Target, a DM2 domain-containing protein: MKPLPVSPALKKFVGAPEVSRPEAVKKIWDHIKSNNLQNPANKREIRCDDKLKSIFDGKETVGMMEIAELKACGILDKENSHI

Starting nanobody, numbered sequentially along the chain: QVQLVESGGGLVQPGGSLRLSCAASGSISSYNSMGWYRQAPGKQRELVAHISSRGSTDYADSVKGRFTISRDNAKNTVYLQMNSLKPEDTAVYYCNEWAYRWDDDEGTLVEAYDSWGQGTQVTVSS

Backbone model:
């Protein structure tokens, strides 16, 4: 089965024209870990750098559950339903 | 990963109703969301309805007011109540589970996966 389409912002972050949700989430977490973006007092909280802000609507912080949900991965089809 | 078993599809007349069910079995993730997608011949697969792990719902504009997604967390089962069916609703309907496993001790993602059912045909025709 073909992977679901992902948002343009997530495609740019991953650097590929098509990417699976598991692969995108893995690349987001690789980025988080290599740039030490987790709050040391609460590892479930991520402090967004400029790259993460591009996929999370400019938010300063996101939770690990937000990353897990369709919205955080840009998989919700809201852009395709826009007039 | 879990196995997804869909049921409830079939042939109905325009204006009719169907209720789709999707039960997940096997190992269950601590965090998941579930949804229904559909694909008509020659078209891309599209989201119909989604329900998050927190119970928040989202619908395609074409089905709002006619379709309702719900879940039974104790059974890890998602339902799609489809009312006022139209010929353009004809498609194969796929259940999806998006699952995410987190390790609190390491503060890291352990595993993430998409699981798909085999699909159930819904045909709306006189």
């Amino acid at each position: 089965m073909k992977p679901l389409p992902v948002s343009p912002a997530l495609k740019k972050f991953v650097g590929a024209p098509e990417v699976s949700r598991p692969e995108a989430v893995k690349k987001i977490w690789d980025h988080i870990k290599s740039n030490n973006l987790q709050n040391p007092a609460n590892k479930r909280e991520i402090r967004c750098d400029d790259k993460l802000k591009s996929i999370f609507d400019g938010k300063e912080t996101v939770g690990m559950m937000e990353i897990a949900e369709l919205k955080a991965c840009g998989i919700l089809d809201k852009e395709n339903s826009h007039i | 990963q879990v196995q997804l078993v869909e049921s409830g599809g079939g042939l109905v007349q325009p204006g009719g109703s169907l209720r789709l069910s999707c039960a997940a079995s096997g190992s269950i993730s601590s965090y998941n969301s579930m949804g229904w997608y559909r694909q008509a011949p020659g078209k891309q697969r599209e989201l119909v309805a989604h329900i998050s792990s927190r119970g928040s719902t989202d619908y395609a504009d074409s089905v709002k007011g006619r379709f309702t997604i719900s879940r039974d967390n104790a059974k890890n089962t998602v339902y799609l109540q489809m009312n006022s069916l139209k010929p353009e609703d004809t498609a194969v309907y796929y259940c999806n589970e998006w699952a995410y496993r987190w390790d609190d001790d390491e503060g890291t993602l352990v595993e993430a996966y998409d699981s798909w059912g085999q699909g159930t045909q819904v045909t709306v025709s006189s």

The site spans the target's helical residues Arg21, Pro22, Val25, Trp29 and Met64 to Ala68, with Arg44 and the N-terminus at its edges. The nanobody meets it mainly through CDR3, helped by Tyr31 in CDR1, while its framework covers target Met1 and Leu4.

All structures are computed, and every outcome is a prediction from the modeled interface rather than a measurement. Each variant is compared with the template, the best design so far, and substitutions are always in the binder.

## Variant 1

Trp102 to Gln with Asp114 to Trp scores far below the starting template. The model cannot place this variant reliably. Both changes remove CDR3 contacts: Trp102 lies against target Trp29, Arg44 and Met64, and Asp114 forms a salt bridge with target Arg21. Either loss could matter.

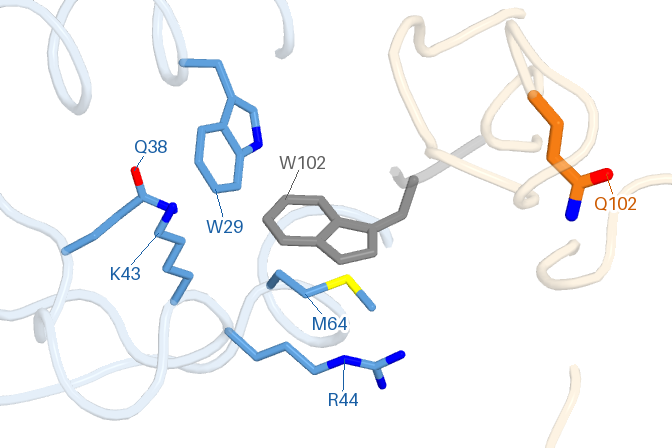
Trp102 to Gln, overlaid on the template's pose near target Trp29, Arg44 and Met64, with the old side chain gray, the new one orange and target residues blue. Only one of the repeated predictions is pictured each time, with dashes for its possible hydrogen bonds; the text follows the consensus of the predictions, so the two can differ.

## Variant 2

Leu109 to Tyr and Tyr113 to Pro leave the nanobody much less likely to bind, by the model. No dependable pose emerges. Leu109 rests on target Val25 and Trp29, where tyrosine may fit poorly. Tyr113 only grazes target Pro22, but proline could distort CDR3.

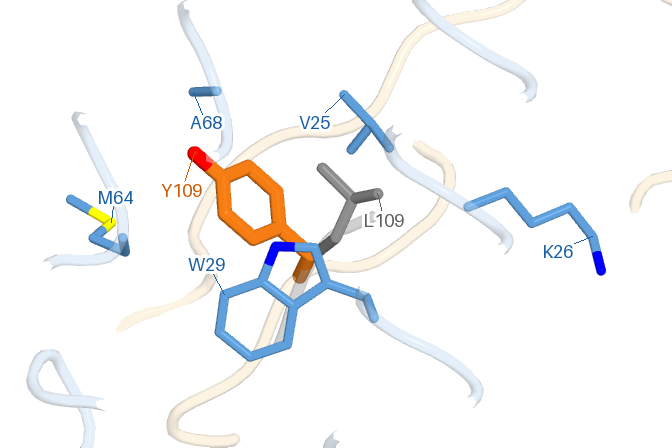
Leu109 to Tyr beside target Val25, Lys26 and Trp29.

## Variant 3

Ser53 to Ile with Arg54 to Asn scores level with the template, which stays. These CDR2 positions contribute little here: Arg54 only brushes target Met65 and Glu69, and neither new side chain makes a lasting contact.

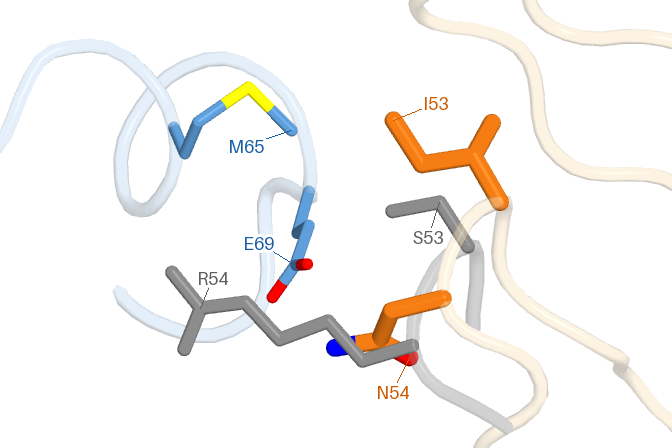
Ser53 to Ile and Arg54 to Asn near target Met65 and Glu69.

## Variant 4

Ser56 to Arg, Tyr100 to Val and Gly107 to Phe come out ahead in the prediction and form the new template. Glycine's backbone hydrogen bonds to target Lys33 and Gln38 give way to a ring against target Lys43, Arg44 and Met64. Val100 keeps only the contact with target Ala68, losing tyrosine's hydrogen bonds to Trp29 and Met64. Arg56 sits near target Lys71, a like charge. The added nonpolar contact at 107 plausibly outweighs these costs, though it is not tested alone.

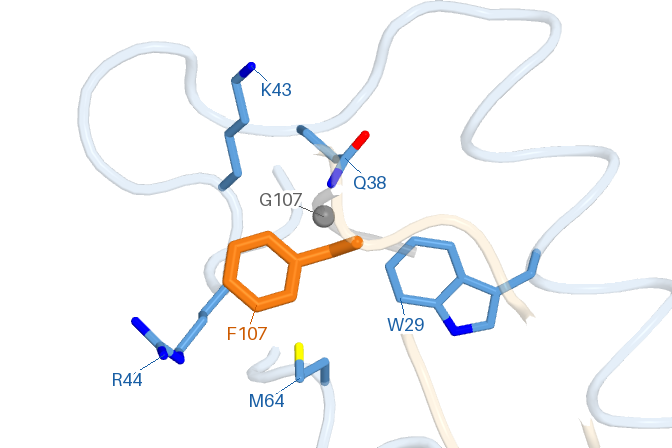
Gly107 to Phe among target Trp29, Lys43, Arg44 and Met64.

## Variant 5

Arg54 to Glu, Trp98 to Glu and Trp102 to Phe are strongly disfavored by the calculation. The pose shifts. Position 54, by now salt-bridged to target Glu69, faces it with a like charge instead. Glu98 pairs with target Arg21 but loses Val25 and the hydrogen bond to the Ala68 backbone, while binder Asp114 loses its own Arg21 bridge. Phe102 covers less of the target than tryptophan.

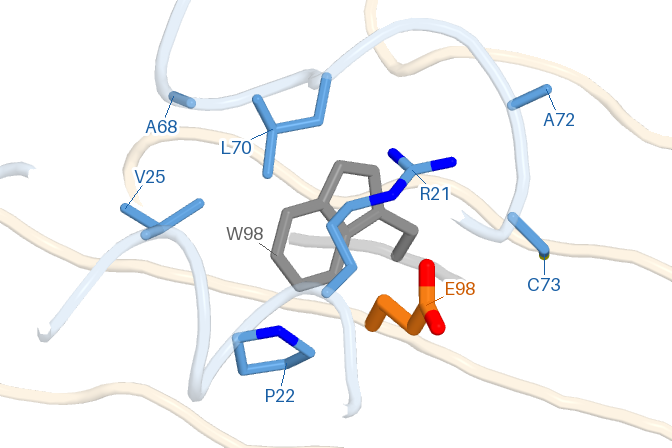
Trp98 to Glu near target Arg21, Pro22, Val25 and Ala68.

## Variant 6

For Ser30 to Asn, Glu106 to Arg and Ala112 to Arg, the predicted effect is sharply negative. The binding mode becomes uncertain. Arg106 reverses a charge that pairs with target Lys43, and Arg112 puts a long cation where alanine meets target Pro22. Both seem likelier causes than the peripheral Ser30.

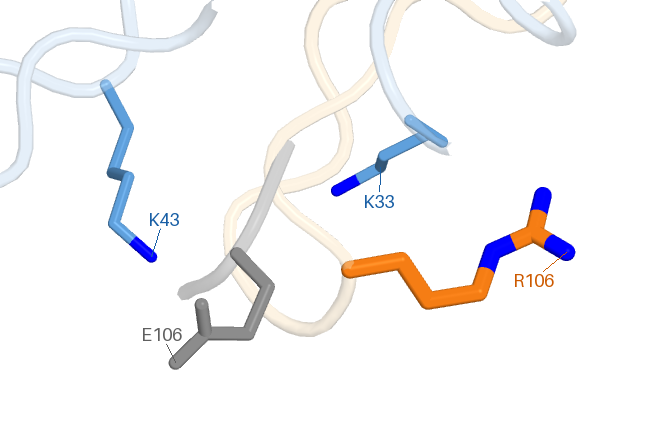
Glu106 to Arg beside target Lys33 and Lys43.

## Variant 7

Phe107 to Leu with Tyr113 to Asp falls far behind in the prediction. The model finds no reliable placement. Leucine may not replace the ring against target Lys43, Arg44 and Met64, or aspartate may unsettle CDR3 near target Pro22.

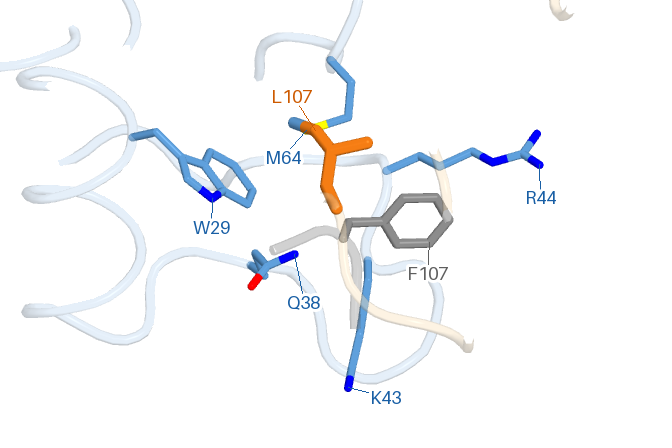
Phe107 to Leu near target Lys43, Arg44 and Met64.

## Variant 8

Tyr31 to Trp, Trp98 to Glu and Thr108 to Tyr score below the template. Trp31 keeps target Met65, Ala68 and Glu69, and Tyr108 reaches target Trp29 as binder Trp102 leaves it. Glu98 again bridges to target Arg21 in a shifted pose, giving up Pro22, Val25 and Ala68. The salt bridge seems a poor trade for the ring.

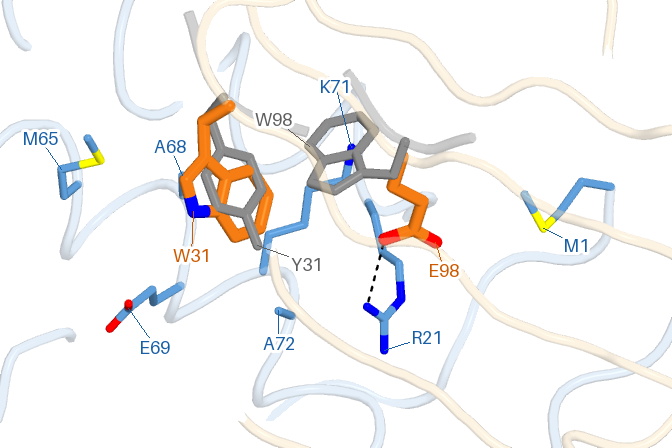
Trp98 to Glu and Tyr31 to Trp near target Arg21, Met65, Ala68 and Glu69.

## Variant 9

Arg56 to His with Trp102 to Val has a neutral predicted effect, so the template stands. His56 removes the like-charge approach to target Lys71. Val102 retains target Trp29 but loses Met64, Met65 and Ala68, suggesting that a large ring here is dispensable in this template.

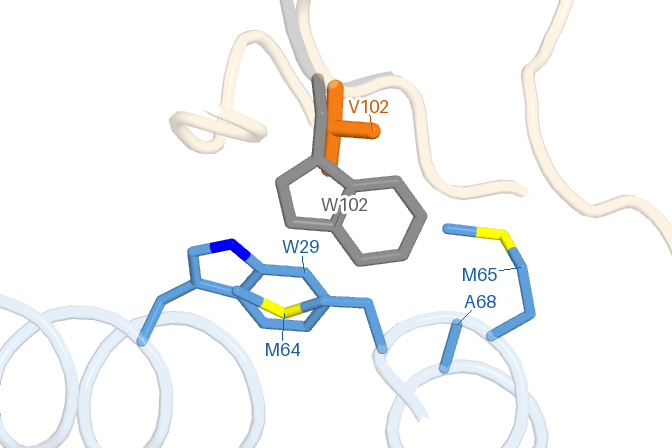
Trp102 to Val near target Trp29, Met64, Met65 and Ala68.

## Variant 10

Tyr31 to Phe, Trp98 to Tyr and Asp114 to Glu score about the same as the template and are not kept. Each preserves the essential chemistry. Phe31 still meets target Ala68 and Glu69, Tyr98 still hydrogen-bonds to the Ala68 backbone, and Glu114 still pairs with target Arg21.

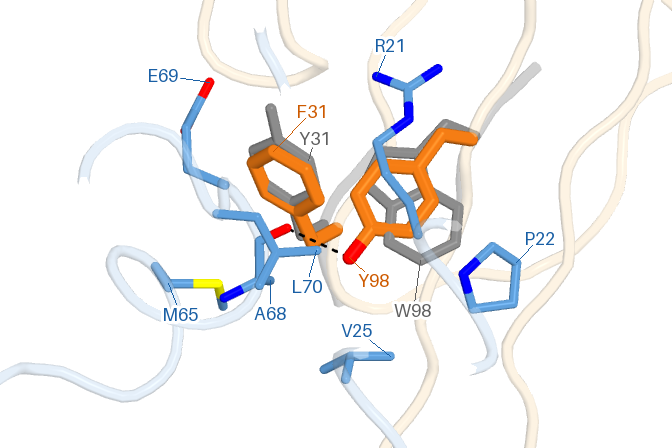
Trp98 to Tyr and Tyr31 to Phe near target Arg21, Pro22, Ala68 and Glu69.

## Variant 11

With Arg56 to His and Asp58 to Glu, the prediction hardly moves, and the template is unchanged. His56 withdraws from target Lys71, which Glu58 only skims. The like charge at 56 apparently costs little.

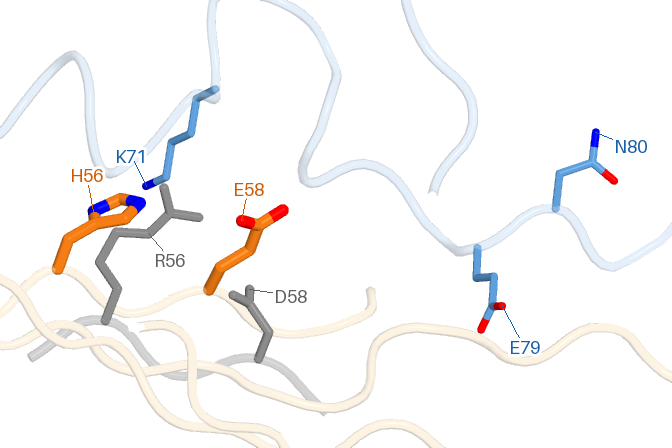
Arg56 to His and Asp58 to Glu near target Lys71 and Asn80.

## Variant 12

Arg54 to Ser with Leu109 to Asn is favored by the calculation and becomes the template. Both positions lose contacts: the salt bridge to target Glu69, and leucine's hold on target Val25, Lys26 and Trp29. Meanwhile binder Phe107 takes over Trp29 from Trp102 and gains a backbone hydrogen bond to target Lys33. The benefit may come from CDR3 settling differently.

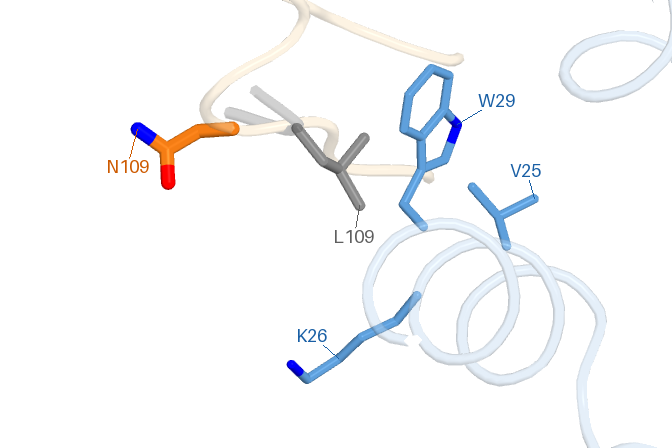
Leu109 to Asn near target Val25, Lys26 and Trp29.

## Variant 13

Tyr31 to Leu, Asp58 to Thr and Asp114 to Ser make binding far less likely, by the model. No trustworthy pose results. Asp58 has no stable target contact, so suspicion falls on losing the ring against target Met65, Ala68 and Glu69, the salt bridge to target Arg21, or both.

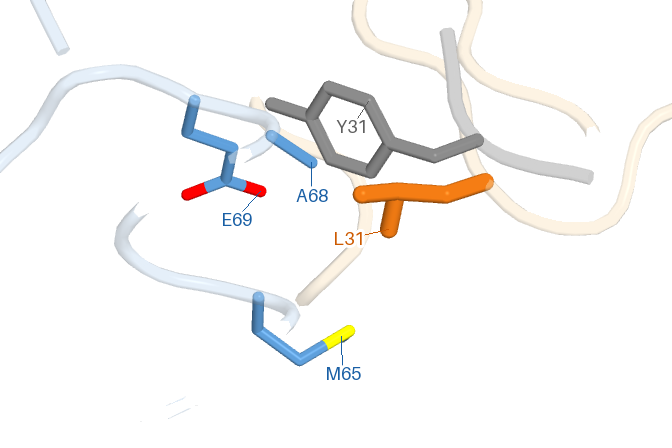
Tyr31 to Leu beside target Met65, Ala68 and Glu69.

## Variant 14

Tyr31 to Asn with Tyr113 to Val scores far below the template. The small, polar Asn31 keeps target Met65 but no longer reaches Ala68 or Glu69. Val113 loses a faint contact with target Pro22, and binder Phe107 loses its hydrogen bond to target Lys33.

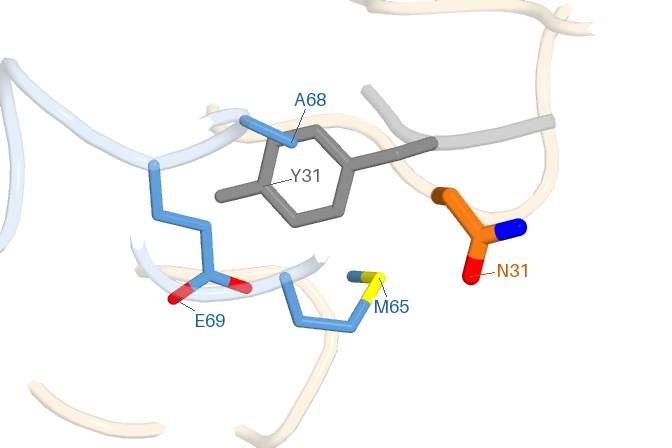
Tyr31 to Asn beside target Met65, Ala68 and Glu69.

## Variant 15

Asp105 to Glu and Tyr113 to Ala have a positive predicted effect and join the template. Aspartate only grazes target Lys43 and Arg44, whereas the longer glutamate forms a salt bridge with Arg44, a plausible source of the gain. Ala113 stays marginal at target Pro22, and binder Asn96 loses its hydrogen bond to target Arg21.

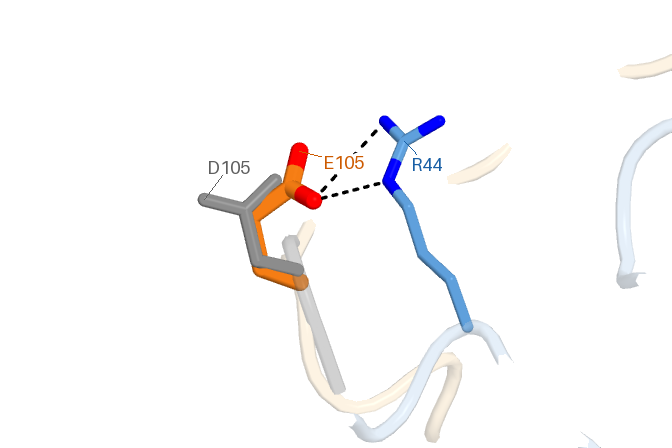
Asp105 to Glu beside target Arg44.

## Variant 16

Tyr31 to Asn with His50 to Ser comes out far behind in the prediction. Asn31 scarcely reaches target Met65, and Ser50 lets go of target His82. New contacts with target Arg21 and Pro5 do not compensate. A second large drop with Asn31 points toward the missing ring.

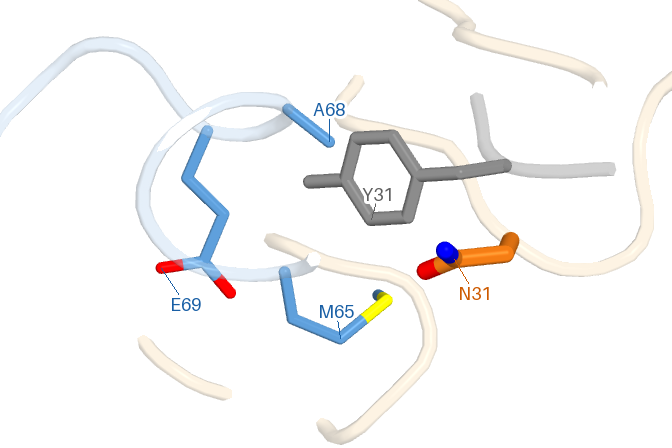
Tyr31 to Asn near target Met65, Ala68 and Glu69.

## Variant 17

Ser33 to Thr with Asp58 to Ile is heavily disfavored by the calculation. Position 33 makes no stable target contact either way, and Ile58 trades a slight touch on target His82 for contact with Lys71. Binder Tyr31 loses target Ala68 and Glu69, and Trp102 loses Met65. The local contacts do not explain these distant losses.

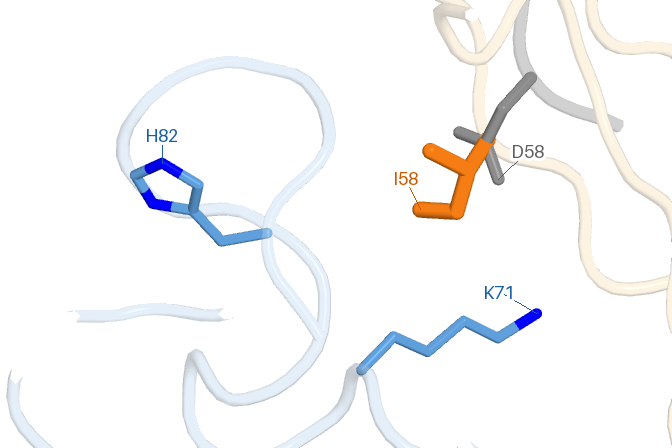
Asp58 to Ile near target Lys71 and His82.

## The final design

Variant 15 is the best overall and scores far above the start, with a confidently predicted interface. It carries Arg54 to Ser, Ser56 to Arg, Tyr100 to Val, Asp105 to Glu, Gly107 to Phe, Leu109 to Asn and Tyr113 to Ala.

Final sequence: QVQLVESGGGLVQPGGSLRLSCAASGSISSYNSMGWYRQAPGKQRELVAHISSSGRTDYADSVKGRFTISRDNAKNTVYLQMNSLKPEDTAVYYCNEWAVRWDDEEFTNVEAADSWGQGTQVTVSS

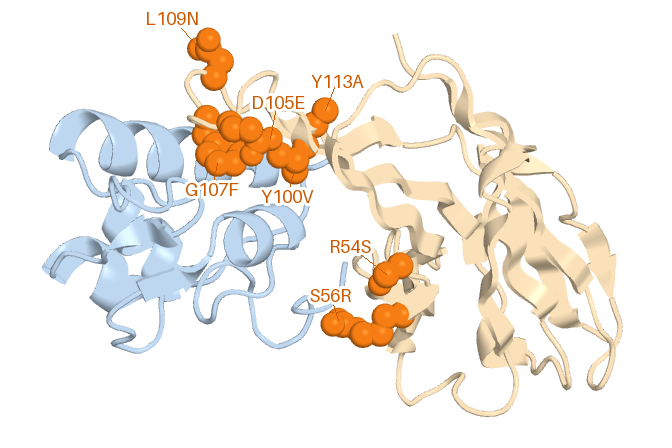
The final complex, with the target pale blue, the binder pale orange and side chains that differ from the start as orange spheres.

## What this target wants

The predictions favor aromatic side chains at three binder positions: 31 against target Met65, Ala68 and Glu69; 98 against Arg21, Pro22 and Val25, hydrogen-bonded to the Ala68 backbone; and 107 among Trp29, Lys43, Arg44 and Met64. They also favor acids facing the target's basic residues, with Glu105 at Arg44, Glu106 near Lys43, and Asp or Glu at 114 for Arg21. The framework contacts with target Met1 and Leu4 persist but are untested.

Smaller side chains are tolerated at binder positions 54, 100 and 109, and valine at 102 in one template. The calculations argue against Leu or Asn at 31, Glu at 98, arginines at 106 and 112, and removing the acid at 114. Alanine is accommodated at 113, whereas Pro, Asp and Val appear only in low-scoring variants. Because every variant combines substitutions, these preferences for single positions remain inferences.